The target was an HTH hxlR-type domain-containing protein from Secundilactobacillus.

Target sequence: MIVTKRDISVGTRVGLELINNKWYALILTNLTDDFSDFMILRKKIRGISTLNLLLAISKLMTLGLITDDDEYAYRLLPAGVAMQNVLNTLHHWGNQQLKGLNQATMR

Starting antibody Fv, numbered sequentially along each chain: VH: EVQLVESGGGLVQPGGSLRLSCAASGFTDDKIGFHWVRQAPGKGLEWVASIFPYIRRTYYADSVKGRFTISADTSKNTAYLQMNSLRAEDTAVYYCARIMNVGGRDPLAYWGQGTLVTVSS VL: DIQMTQSPSSLSASVGDRVTITCRASQSIYDSLAWYQQKPGKAPKLLIYSASTLQSGVPSRFSGSRSGTDFTLTISSLQPEDFATYYCQQDFAILLTFGQGTKVEIK

Predicted starting complex, target first:
């Protein structure tokens, strides 16, 4: 790989923009490949309004990450599962860093 | 300067049809939807239908599914309610309403003055 | 389907009285509740959203509170212009629902 660029790749930038939206990240981490009802999902994502959940769901569906059953339920598509795995990796990495910080500050 | 103006109400026979309009002006947020809420004479408020034109989604109360169709023309900032197979229990004042997006909740802050639909033989 | 049970259905009060109206949700809706005032022949007017946030231009004698699935609208000192019908409404679900209304009449 030639590392001559001063910026991250376009693919990496798109991924970062997607997961930096907390509503998108929360939706993706709270869905599975089984349909989950709108109200169940909204309960899991405290603080989101009905409009903002609908807007975020619409964006994620347009991106091909989730789909609906036309009856207010949603599930991950294969691309959504892949992005959820990216988010899970970030979660585990972040928790490992926090444990290191706590151990360092206990002195 | 925010304004909602409903029109299209009137007297109709059971089984007939009407088309209501809600013309919006002065709104700067194009991502909020239109909502129809009706009130039968002497009765409470009943949500009827919602459209979110930006995301092309429509939602209906069970009492009107299959009979009513909500639509919008975003170029005119206008929503419509096509009411078919009207019944006596559809007699009501029909209000158009829109939310104020306050970052975490969707209160219906903007209302028109309503248009009366009377379904009677 | 989220049912909103409002009580009382009507009440009589005098100018200066403290008035309390309650609304109970059939399930948790968090603070996704609004209160409206409606006078005869007029459209509803938003008073309170997010259970307790006063809408701009609404007098401070109006207040809202929440305890679990029970919500309360309070008018601390009833004024002549407050004789109206009051409605609660949940905006948690896509399918919006209103309480049955409470008519406040002059004694």
């Amino acid at each position: 790989m030639i590392v001559t660029k001063r910026d991250i790749s376009v693919g990496t930038r798109v991924g970062l923009e997607l997961i930096n939206n907390k509503w998108y990240a929360l939706i993706l981490t709270n869905l599975t490949d089984d349909f989950s009802d709108f109200m169940i999902l909204r309960k899991k994502i405290r603080g989101i309004s009905t409009l903002n959940l609908l807007l975020a769901i619409s964006k994620l569906m347009t991106l091909g990450l989730i789909t609906d059953d036309d009856e207010y339920a949603y599930r991950l598509l294969p691309a959504g599962v892949a992005m959820q795995n990216v988010l899970n990796t970030l979660h585990h990495w972040g928790n490992q860093q926090l444990k290191g910080l706590n151990q360092a500050t206990m002195r | 300067e925010v304004q909602l103006v409903e029109s299209g109400g009137g007297l109709v026979q059971p089984g007939g049809s009407l088309r209501l309009s809600c013309a919006a002006s002065g709104f700067t947020d194009d991502k909020i939807g239109f909502h129809w809420v009706r009130q039968a004479p002497g009765k409470g408020l009943e949500w009827v239908a919602s459209i979110f034109p930006y995301i092309r989604r429509t939602y209906y109360a069970d009492s009107v599914k299959g009979r009513f169709t909500i639509s919008a023309d975003t170029s005119k900032n206008t929503a419509y309610l096509q009411m078919n197979s009207l019944r006596a229990e559809d007699t009501a004042v029909y209000y158009c309403a829109r939310i104020m997006n306050v970052g975490g909740r969707d209160p219906l802050a903007y209302w028109g003055q309503g248009t009366l639909v009377t379904v009677s033989s | 389907d989220i049912q909103m049970t409002q009580s009382p259905s009507s009440l009589s009060a005098s100018v200066g009285d403290r008035v309390t109206i309650t609304c109970r949700a059939s399930q948790s809706i968090y603070d996704s509740l609004a209160w409206y005032q409606q006078k005869p022949g007029k459209a509803p007017k938003l008073l309170i959203y997010s259970a307790s946030t006063l809408q701009s231009g609404v007098p401070s004698r109006f207040s809202g509170s929440r305890s679990g699935t029970d919500f309360t609208l309070t008018i601390s000192s009833l004024q002549p212009e407050d004789f109206a019908t009051y409605y609660c409404q949940q905006d948690f679900a896509i399918l919006l629902t209103f309480g049955q209304g409470t008519k406040v009449e002059i004694k």

Every structure and binding outcome described here was predicted by computation, not measured.

## Mutant 1: heavy 104, light 92 and 94

The swaps were heavy glycine 104 to serine, light phenylalanine 92 to glutamine and light isoleucine 94 to histidine. Gly104 had skimmed the target's Gly47–Ser49 loop. Phe92 had rested against target Met39, Arg42 and Lys43, and Ile94 against target Phe38, Leu54 and Tyr72.

Taken as a whole, this mutant was predicted to bind far less tightly than the starting design. No reliable pose emerged. Two hydrophobic contacts had turned polar, a plausible cost, though no single swap could be blamed.

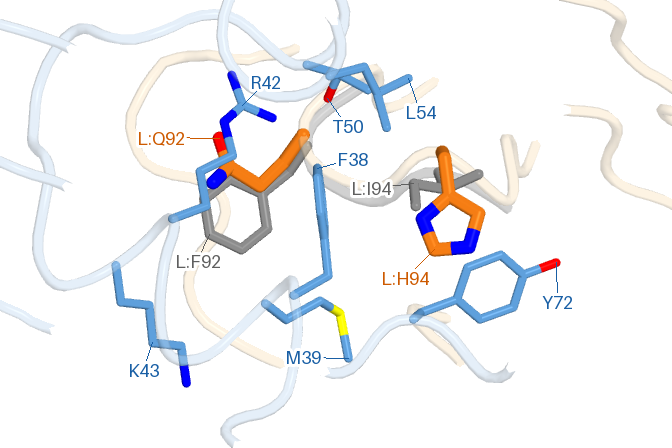
Light Phe92 to glutamine and Ile94 to histidine are overlaid on the earlier pose near target Phe38, Met39, Arg42 and Tyr72, with old side chains gray, new ones orange and target residues blue. In every panel, a dashed line is a polar contact in that particular model; a bond that most other predictions lack is treated as absent in the text.

## Mutant 2: heavy 106, light 92 and 93

Heavy aspartate 106 went to asparagine, light phenylalanine 92 to aspartate and light alanine 93 to valine. Asp106 had hydrogen-bonded to target Ser49 and the backbone of Thr50 and Leu51. Both light residues had touched target Met39.

The set amounted to a large downgrade in predicted binding, with no dependable placement. Neutralizing heavy 106 may have weakened its hydrogen bonds, while light 92 lost its hydrophobic ring.

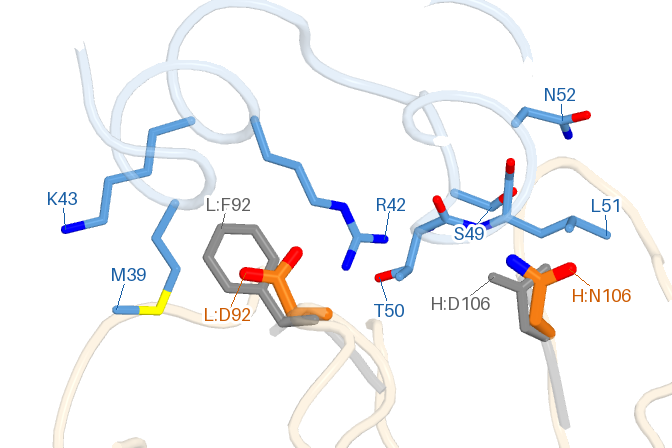
Light Phe92 to aspartate and heavy Asp106 to asparagine are overlaid on the earlier pose near target Met39, Arg42 and Ser49–Leu51.

## Mutant 3: heavy 32 and 106, light 94

This mutant changed heavy isoleucine 32 to tryptophan, heavy aspartate 106 to asparagine and light isoleucine 94 to leucine. Ile32 had grazed target Leu51, Asp106 had held target Ser49–Leu51, and Ile94 had met target Phe38, Leu54 and Tyr72.

The sequence containing these swaps bound more loosely in the model. The pose shifted: Trp32 reached target Leu55, Asn106 bonded to target Asn52 instead, and Leu94 moved to target Thr50, Leu51 and Leu54. Heavy Phe52, Tyr54 and Ile55 lost leucine contacts, which probably outweighed the gains.

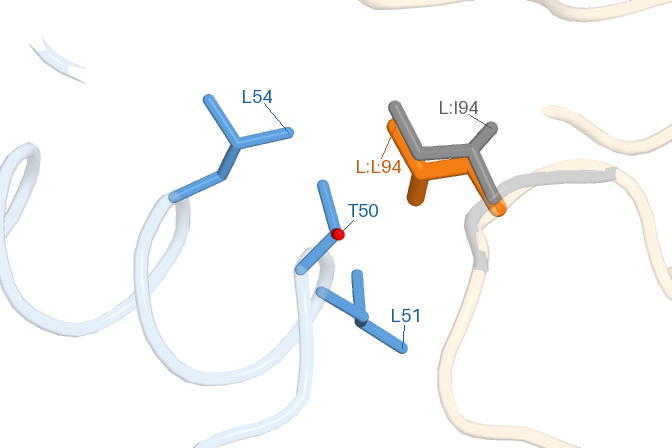
Light Ile94 to leucine is shown by target Thr50, Leu51 and Leu54, with the old binder overlaid on the new pose.

## Mutant 4: heavy 55 and 59, light 32

Heavy isoleucine 55 became arginine, heavy tyrosine 59 phenylalanine and light serine 32 asparagine. On the target, Ile55 had covered Leu54, Leu55 and Ser58, Tyr59 had touched Leu54 and Tyr72, and Ser32 had hydrogen-bonded to Arg42.

Together, the swaps appeared to disfavor predicted binding strongly, and the pose was uncertain. A charged arginine against leucines was one possible cause.

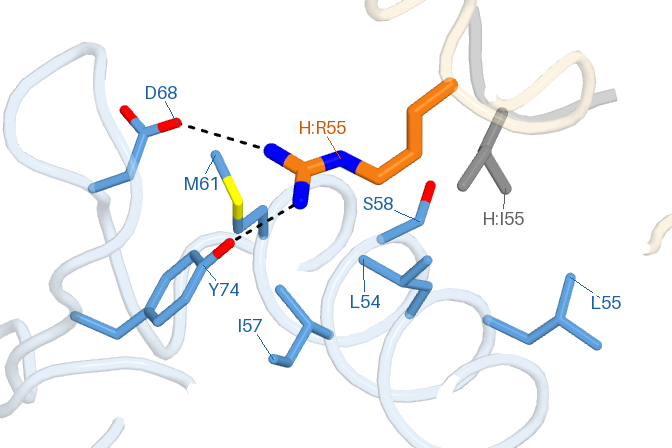
Heavy Ile55 to arginine is shown near target Leu54, Leu55, Ser58 and Asp68.

## Mutant 5: heavy 57

Heavy arginine 57, in the CDR-H2 loop, was changed to threonine. It had formed a salt bridge with target Asp68.

The computed call was that binding stayed about flat, so the starting design was kept. Thr57 made no lasting contact. Heavy Asn101 gained hydrogen bonds to target Ser49 and Asn52, while heavy Asp106 lost its bond to Ser49. The salt bridge seemed dispensable, or its loss was offset.

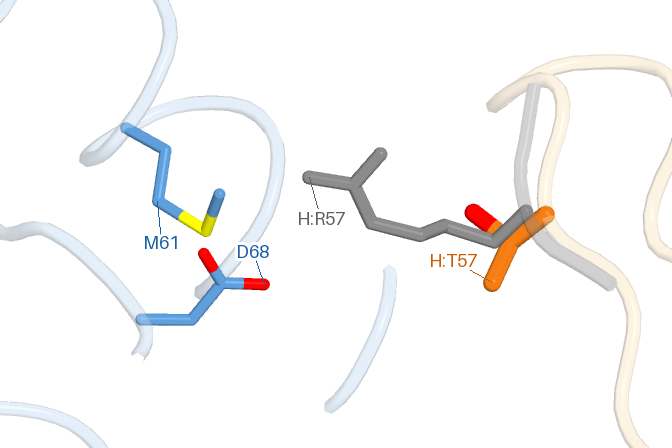
Heavy Arg57 to threonine is shown near target Met61 and Asp68.

## Mutant 6: heavy 52

The swap was heavy phenylalanine 52 to leucine. The ring had lain against target Leu51 and Leu54.

In this mutant, interaction with the target was expected to be heavily disfavored. No convincing complex formed. Leucine is also hydrophobic, so the position probably needed the breadth of an aromatic ring.

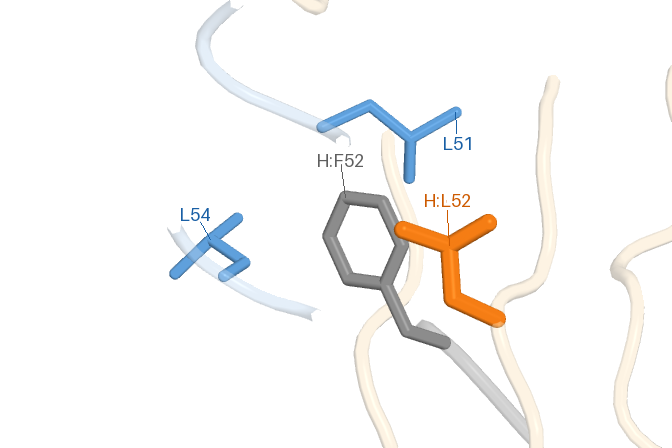
Heavy Phe52 to leucine is shown beside target Leu51 and Leu54.

## Mutant 7: light 30

Light tyrosine 30, in CDR-L1, was changed to tryptophan. It had leaned on target Lys43 and Arg46.

Taken alone, the swap was predicted to leave binding far weaker than in the best design so far. The antibody found no settled position. Aromatic rings suit long basic side chains, but tryptophan may have been too bulky, and it lacks tyrosine's hydroxyl.

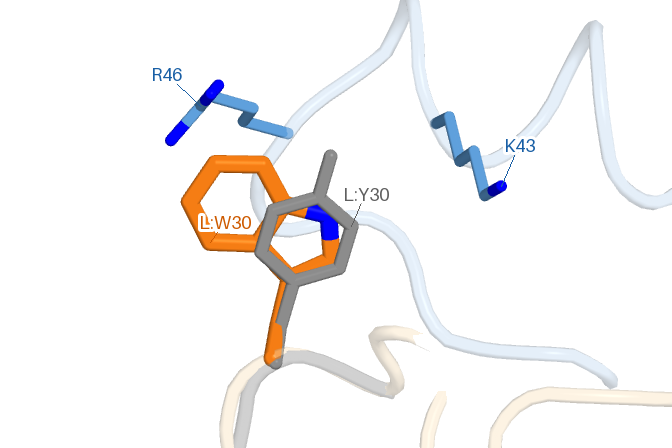
Light Tyr30 to tryptophan is overlaid on the earlier pose by target Lys43 and Arg46.

## Mutant 8: heavy 57

Heavy arginine 57, the partner of target Asp68, was changed to lysine.

This counted as an upgrade to predicted binding, and the mutant became the best design so far. Lys57 kept the salt bridge, while light Ser32 and Asp91 lost hydrogen bonds to target Arg42. The contacts did not explain the gain.

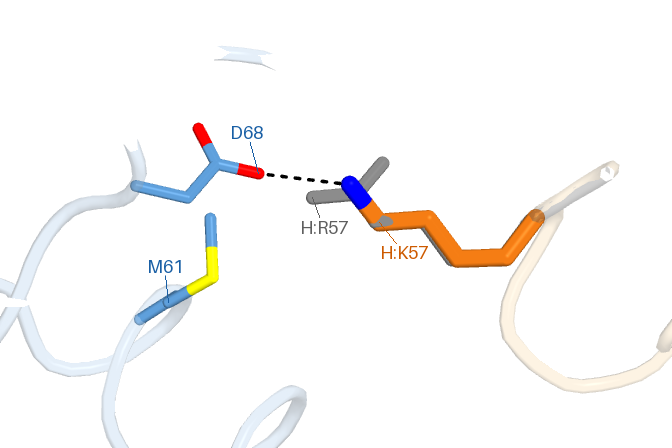
Heavy Arg57 to lysine is shown near target Met61 and Asp68.

## Mutant 9: heavy 52 and 55, light 92

Heavy phenylalanine 52 went to tryptophan, heavy isoleucine 55 to valine and light phenylalanine 92 to methionine. The heavy pair had covered target Leu51, Leu54, Leu55 and Ser58, and Phe92 had met target Met39, Arg42 and Lys43.

The sequence containing these swaps was modelled to bind more tightly, and all three were carried forward. Trp52 extended to target Thr50. Val55 and Met92 kept their predecessors' packing, although light 92 lost a backbone bond to target Thr50. The broader ring may have helped, but its share was not isolated.

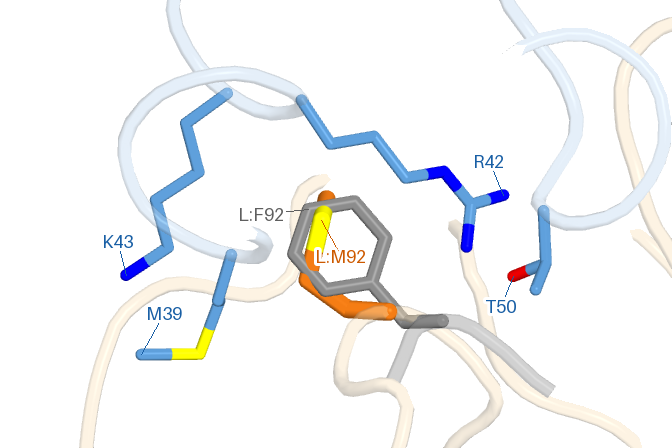
Light Phe92 to methionine is shown among target Met39, Arg42, Lys43 and Thr50.

## Mutant 10: heavy 54 and 104, light 94

The swaps were heavy tyrosine 54 to asparagine, heavy glycine 104 to lysine and light isoleucine 94 to leucine. Tyr54 had touched target Leu55, Gly104 had brushed target Arg42 and Gly47–Ser49, and Ile94 had met target Phe38, Leu54 and Tyr72.

As a group, they appeared to disfavor computed binding. Leu94 kept the same partners and Lys104 touched target Gly47, but Asn54 fell out of contact. Losing that ring, or adding positive charge near target Arg42, may have outweighed a new salt bridge from heavy Asp106 to that arginine.

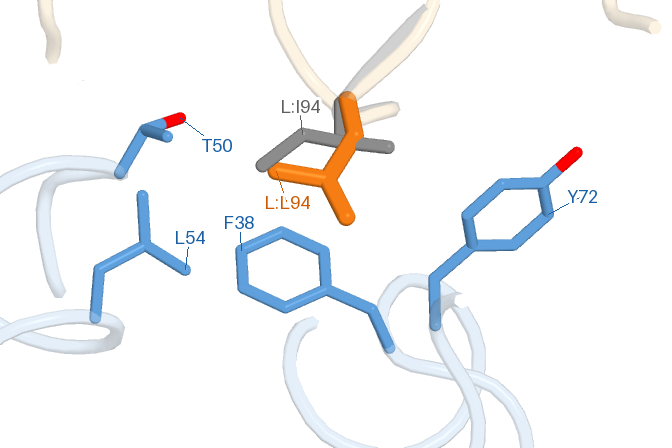
Light Ile94 to leucine is shown among target Phe38, Thr50, Leu54 and Tyr72.

## Mutant 11: heavy 106

Heavy aspartate 106, in CDR-H3, was changed to glycine. It had nestled against target Ser49 and Thr50 and bonded to the backbone of Thr50 and Leu51.

The call was that predicted binding went sharply down, with no credible pose. A carboxylate is well suited to the free backbone NH groups at the start of a helix, and this lone swap suggested that Asp106 anchored the antibody that way.

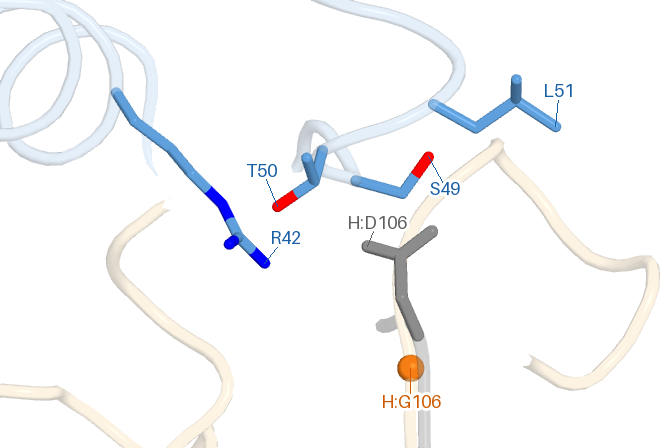
Heavy Asp106 to glycine is overlaid on the earlier pose by target Arg42 and Ser49–Leu51.

## Mutant 12: heavy 54 and 106, light 94

Heavy tyrosine 54 became serine, heavy aspartate 106 glycine and light isoleucine 94 tyrosine. Their target partners had been, respectively, Leu55, Ser49–Leu51, and Phe38 with Leu54 and Tyr72.

Interaction was predicted to be strongly disfavored, and the placement was unresolved. Gly106 had done as much by itself, so little could be learned about the other swaps.

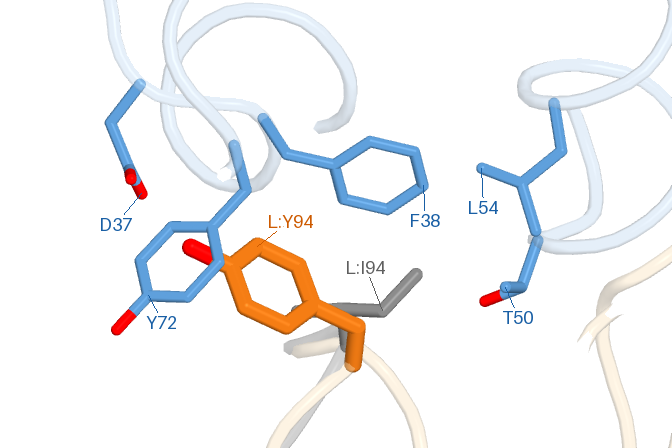
Light Ile94 to tyrosine is overlaid on the earlier pose near target Phe38, Leu54 and Tyr72.

## Mutant 13: heavy 55 and 106, light 93

This mutant changed heavy valine 55 to tyrosine, heavy aspartate 106 to leucine and light alanine 93 to leucine. Val55 had sat against target Leu54, Leu55 and Ser58, Asp106 had held target Thr50 and Leu51, and Ala93 had grazed target Met39.

Taken whole, it was expected to bind far less tightly than the best design so far. No trustworthy pose appeared. Leucine could not supply aspartate's hydrogen bonds, and Tyr55 may have crowded the target helix.

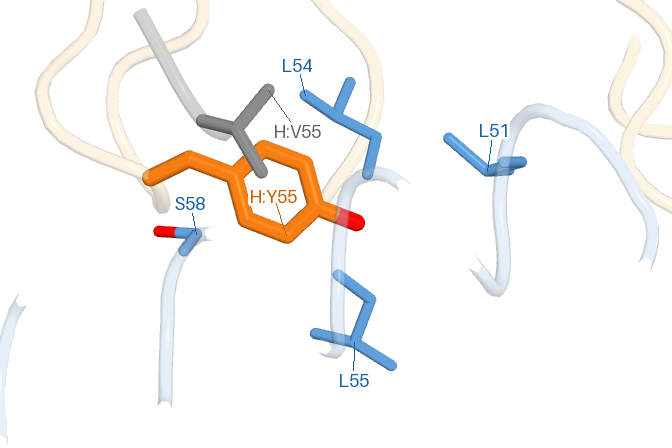
Heavy Val55 to tyrosine is shown near target Leu51, Leu54, Leu55 and Ser58.

## Mutant 14: heavy 52 and 55, light 30

Heavy tryptophan 52 went to histidine, heavy valine 55 to isoleucine and light tyrosine 30 to glycine. On the target, Trp52 had spanned Thr50, Leu51 and Leu54, Val55 had met Leu54, Leu55 and Ser58, and Tyr30 had engaged Lys43 and Arg46.

The combination was a downgrade to modelled binding. Ile55 matched valine's contacts, but His52 reached only target Leu54 and Gly30 touched nothing steadily. Reduced aromatic surface was the likely cost.

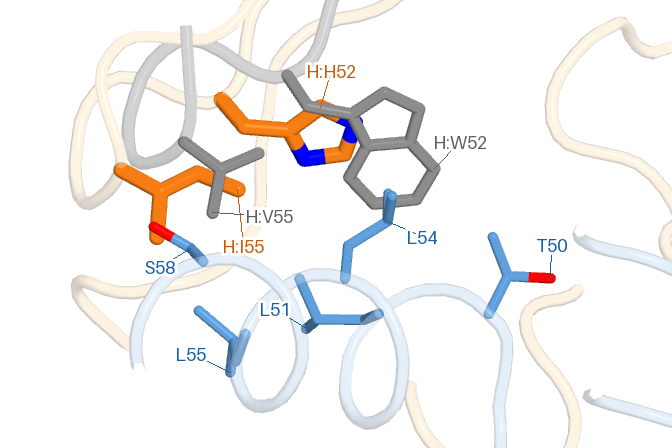
Heavy Val55 to isoleucine and Trp52 to histidine are shown by target Thr50, Leu51, Leu54, Leu55 and Ser58.

## Mutant 15: heavy 29 and 106, light 91

The swaps were heavy aspartate 29 to threonine, heavy aspartate 106 to phenylalanine and light aspartate 91 to threonine. Asp29 had scarcely reached target Leu51, Asp106 had bonded to the target backbone at Thr50 and Leu51, and Asp91's backbone had bonded to target Arg42.

This sequence bound far more loosely in the prediction, without a well-defined pose. Losing the carboxylate at heavy 106 was probably sufficient.

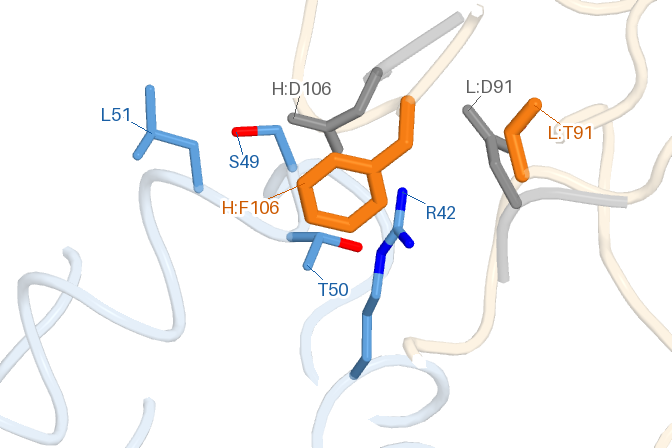
Heavy Asp106 to phenylalanine and light Asp91 to threonine are overlaid on the earlier pose by target Arg42 and Ser49–Leu51.

## Mutant 16: heavy 59, 99 and 101

Heavy tyrosine 59 became isoleucine, heavy isoleucine 99 threonine and heavy asparagine 101 glutamine. Tyr59 had touched target Tyr72, Ile99 had no stable partner, and Asn101 had bonded to target Ser49 and touched Leu51.

Together, the swaps appeared to favor predicted binding, and all were carried forward. The new residues kept the same partners. However, heavy Lys57 and Thr58 now engaged target Tyr72, and heavy Asp106 formed a salt bridge with target Arg42, while heavy Trp52 left target Leu51. The benefit probably came indirectly, through neighboring residues.

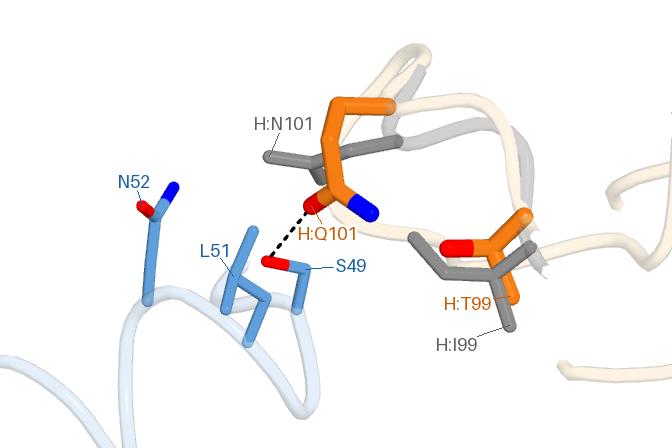
Heavy Asn101 to glutamine and Ile99 to threonine are shown near target Ser49, Leu51 and Asn52.

## Mutant 17: heavy 32 and 104, light 94

Heavy isoleucine 32 went to leucine, heavy glycine 104 to aspartate and light isoleucine 94 to valine. Ile32 had touched target Leu51, Gly104's backbone had bonded to target Arg42 and Ser49, and Ile94 had met target Phe38, Leu54 and Tyr72.

The computed call was that binding went far down. Leu32 lost contact, Val94 no longer reached target Leu54, and Asp104 pressed against target Gly47 and Ile48 without the Ser49 bond. Heavy Asp106 also lost its salt bridge, perhaps disturbed by the nearby negative charge.

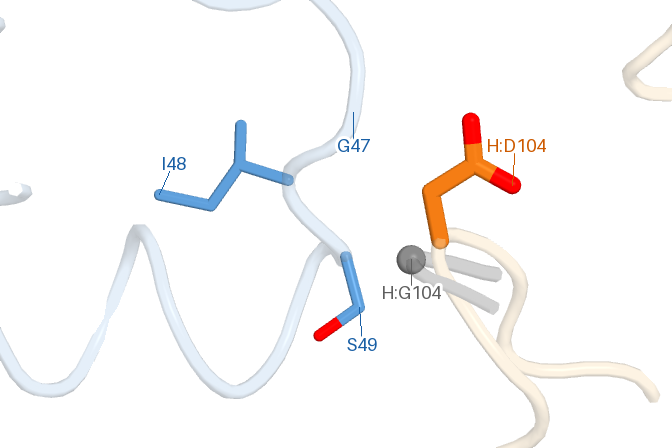
Heavy Gly104 to aspartate is shown beside target Gly47, Ile48 and Ser49.

## Mutant 18: heavy 57 and 106, light 32

The swaps were heavy lysine 57 to tyrosine, heavy aspartate 106 to asparagine and light serine 32 to threonine. Lys57 had engaged target Tyr72 and the Glu71 backbone, Asp106 had linked target Arg42 with Ser49–Leu51, and Ser32 had brushed target Arg42.

Interaction was expected to be severely disfavored, and no pose was secure. Asparagine could not form the salt bridge, a likely contributor.

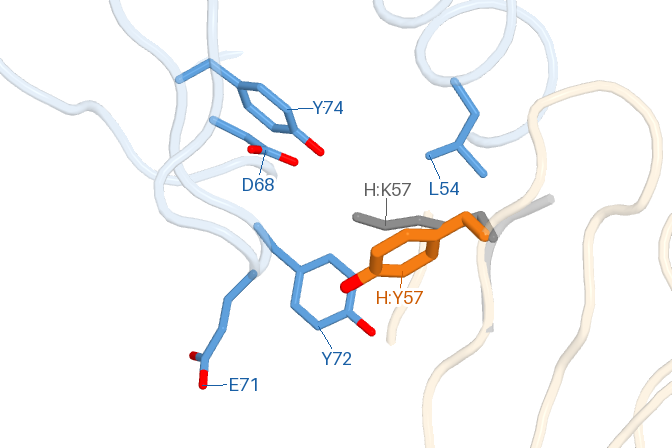
Heavy Lys57 to tyrosine is overlaid on the earlier pose near target Asp68, Glu71 and Tyr72.

## The design and its target

Mutant 16 was the best overall, with a confidently modelled interface and far better predicted binding than the start. It carried heavy Trp52, Val55, Lys57, Ile59, Thr99 and Gln101, and light Met92.

Final sequence: VH: EVQLVESGGGLVQPGGSLRLSCAASGFTDDKIGFHWVRQAPGKGLEWVASIWPYVRKTIYADSVKGRFTISADTSKNTAYLQMNSLRAEDTAVYYCARTMQVGGRDPLAYWGQGTLVTVSS VL: DIQMTQSPSSLSASVGDRVTITCRASQSIYDSLAWYQQKPGKAPKLLIYSASTLQSGVPSRFSGSRSGTDFTLTISSLQPEDFATYYCQQDMAILLTFGQGTKVEIK

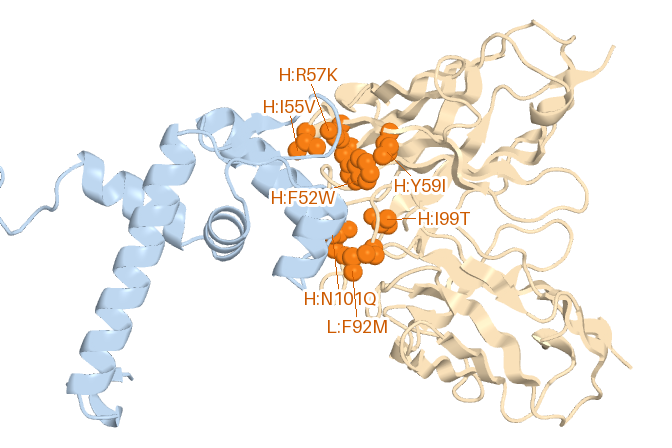
The final complex is shown with the target pale blue, the binder pale orange and side chains that differ from the start as orange spheres.

The predictions favored aspartate at heavy 106, facing target Arg42 and the backbone of Thr50 and Leu51. Every mutant that replaced it fared worse. Against target Leu51, Leu54 and Leu55, they favored a hydrophobic surface: a large aromatic at heavy 52, tyrosine at heavy 54, and valine or isoleucine at heavy 55. Near target Glu71 and Tyr72, lysine served at heavy 57, where it had outperformed arginine.

On the light chain, they favored tyrosine at 30 against target Lys43 and Arg46, methionine or phenylalanine at 92 against target Met39 and Arg42, and isoleucine at 94 among target Phe38, Leu54 and Tyr72.

The clearest swaps to avoid, each tested alone, were glycine at heavy 106, leucine at heavy 52 and tryptophan at light 30. Replacing heavy Gly104, or putting polar residues on the hydrophobic contacts, also looked unfavorable, though only in combination with other swaps.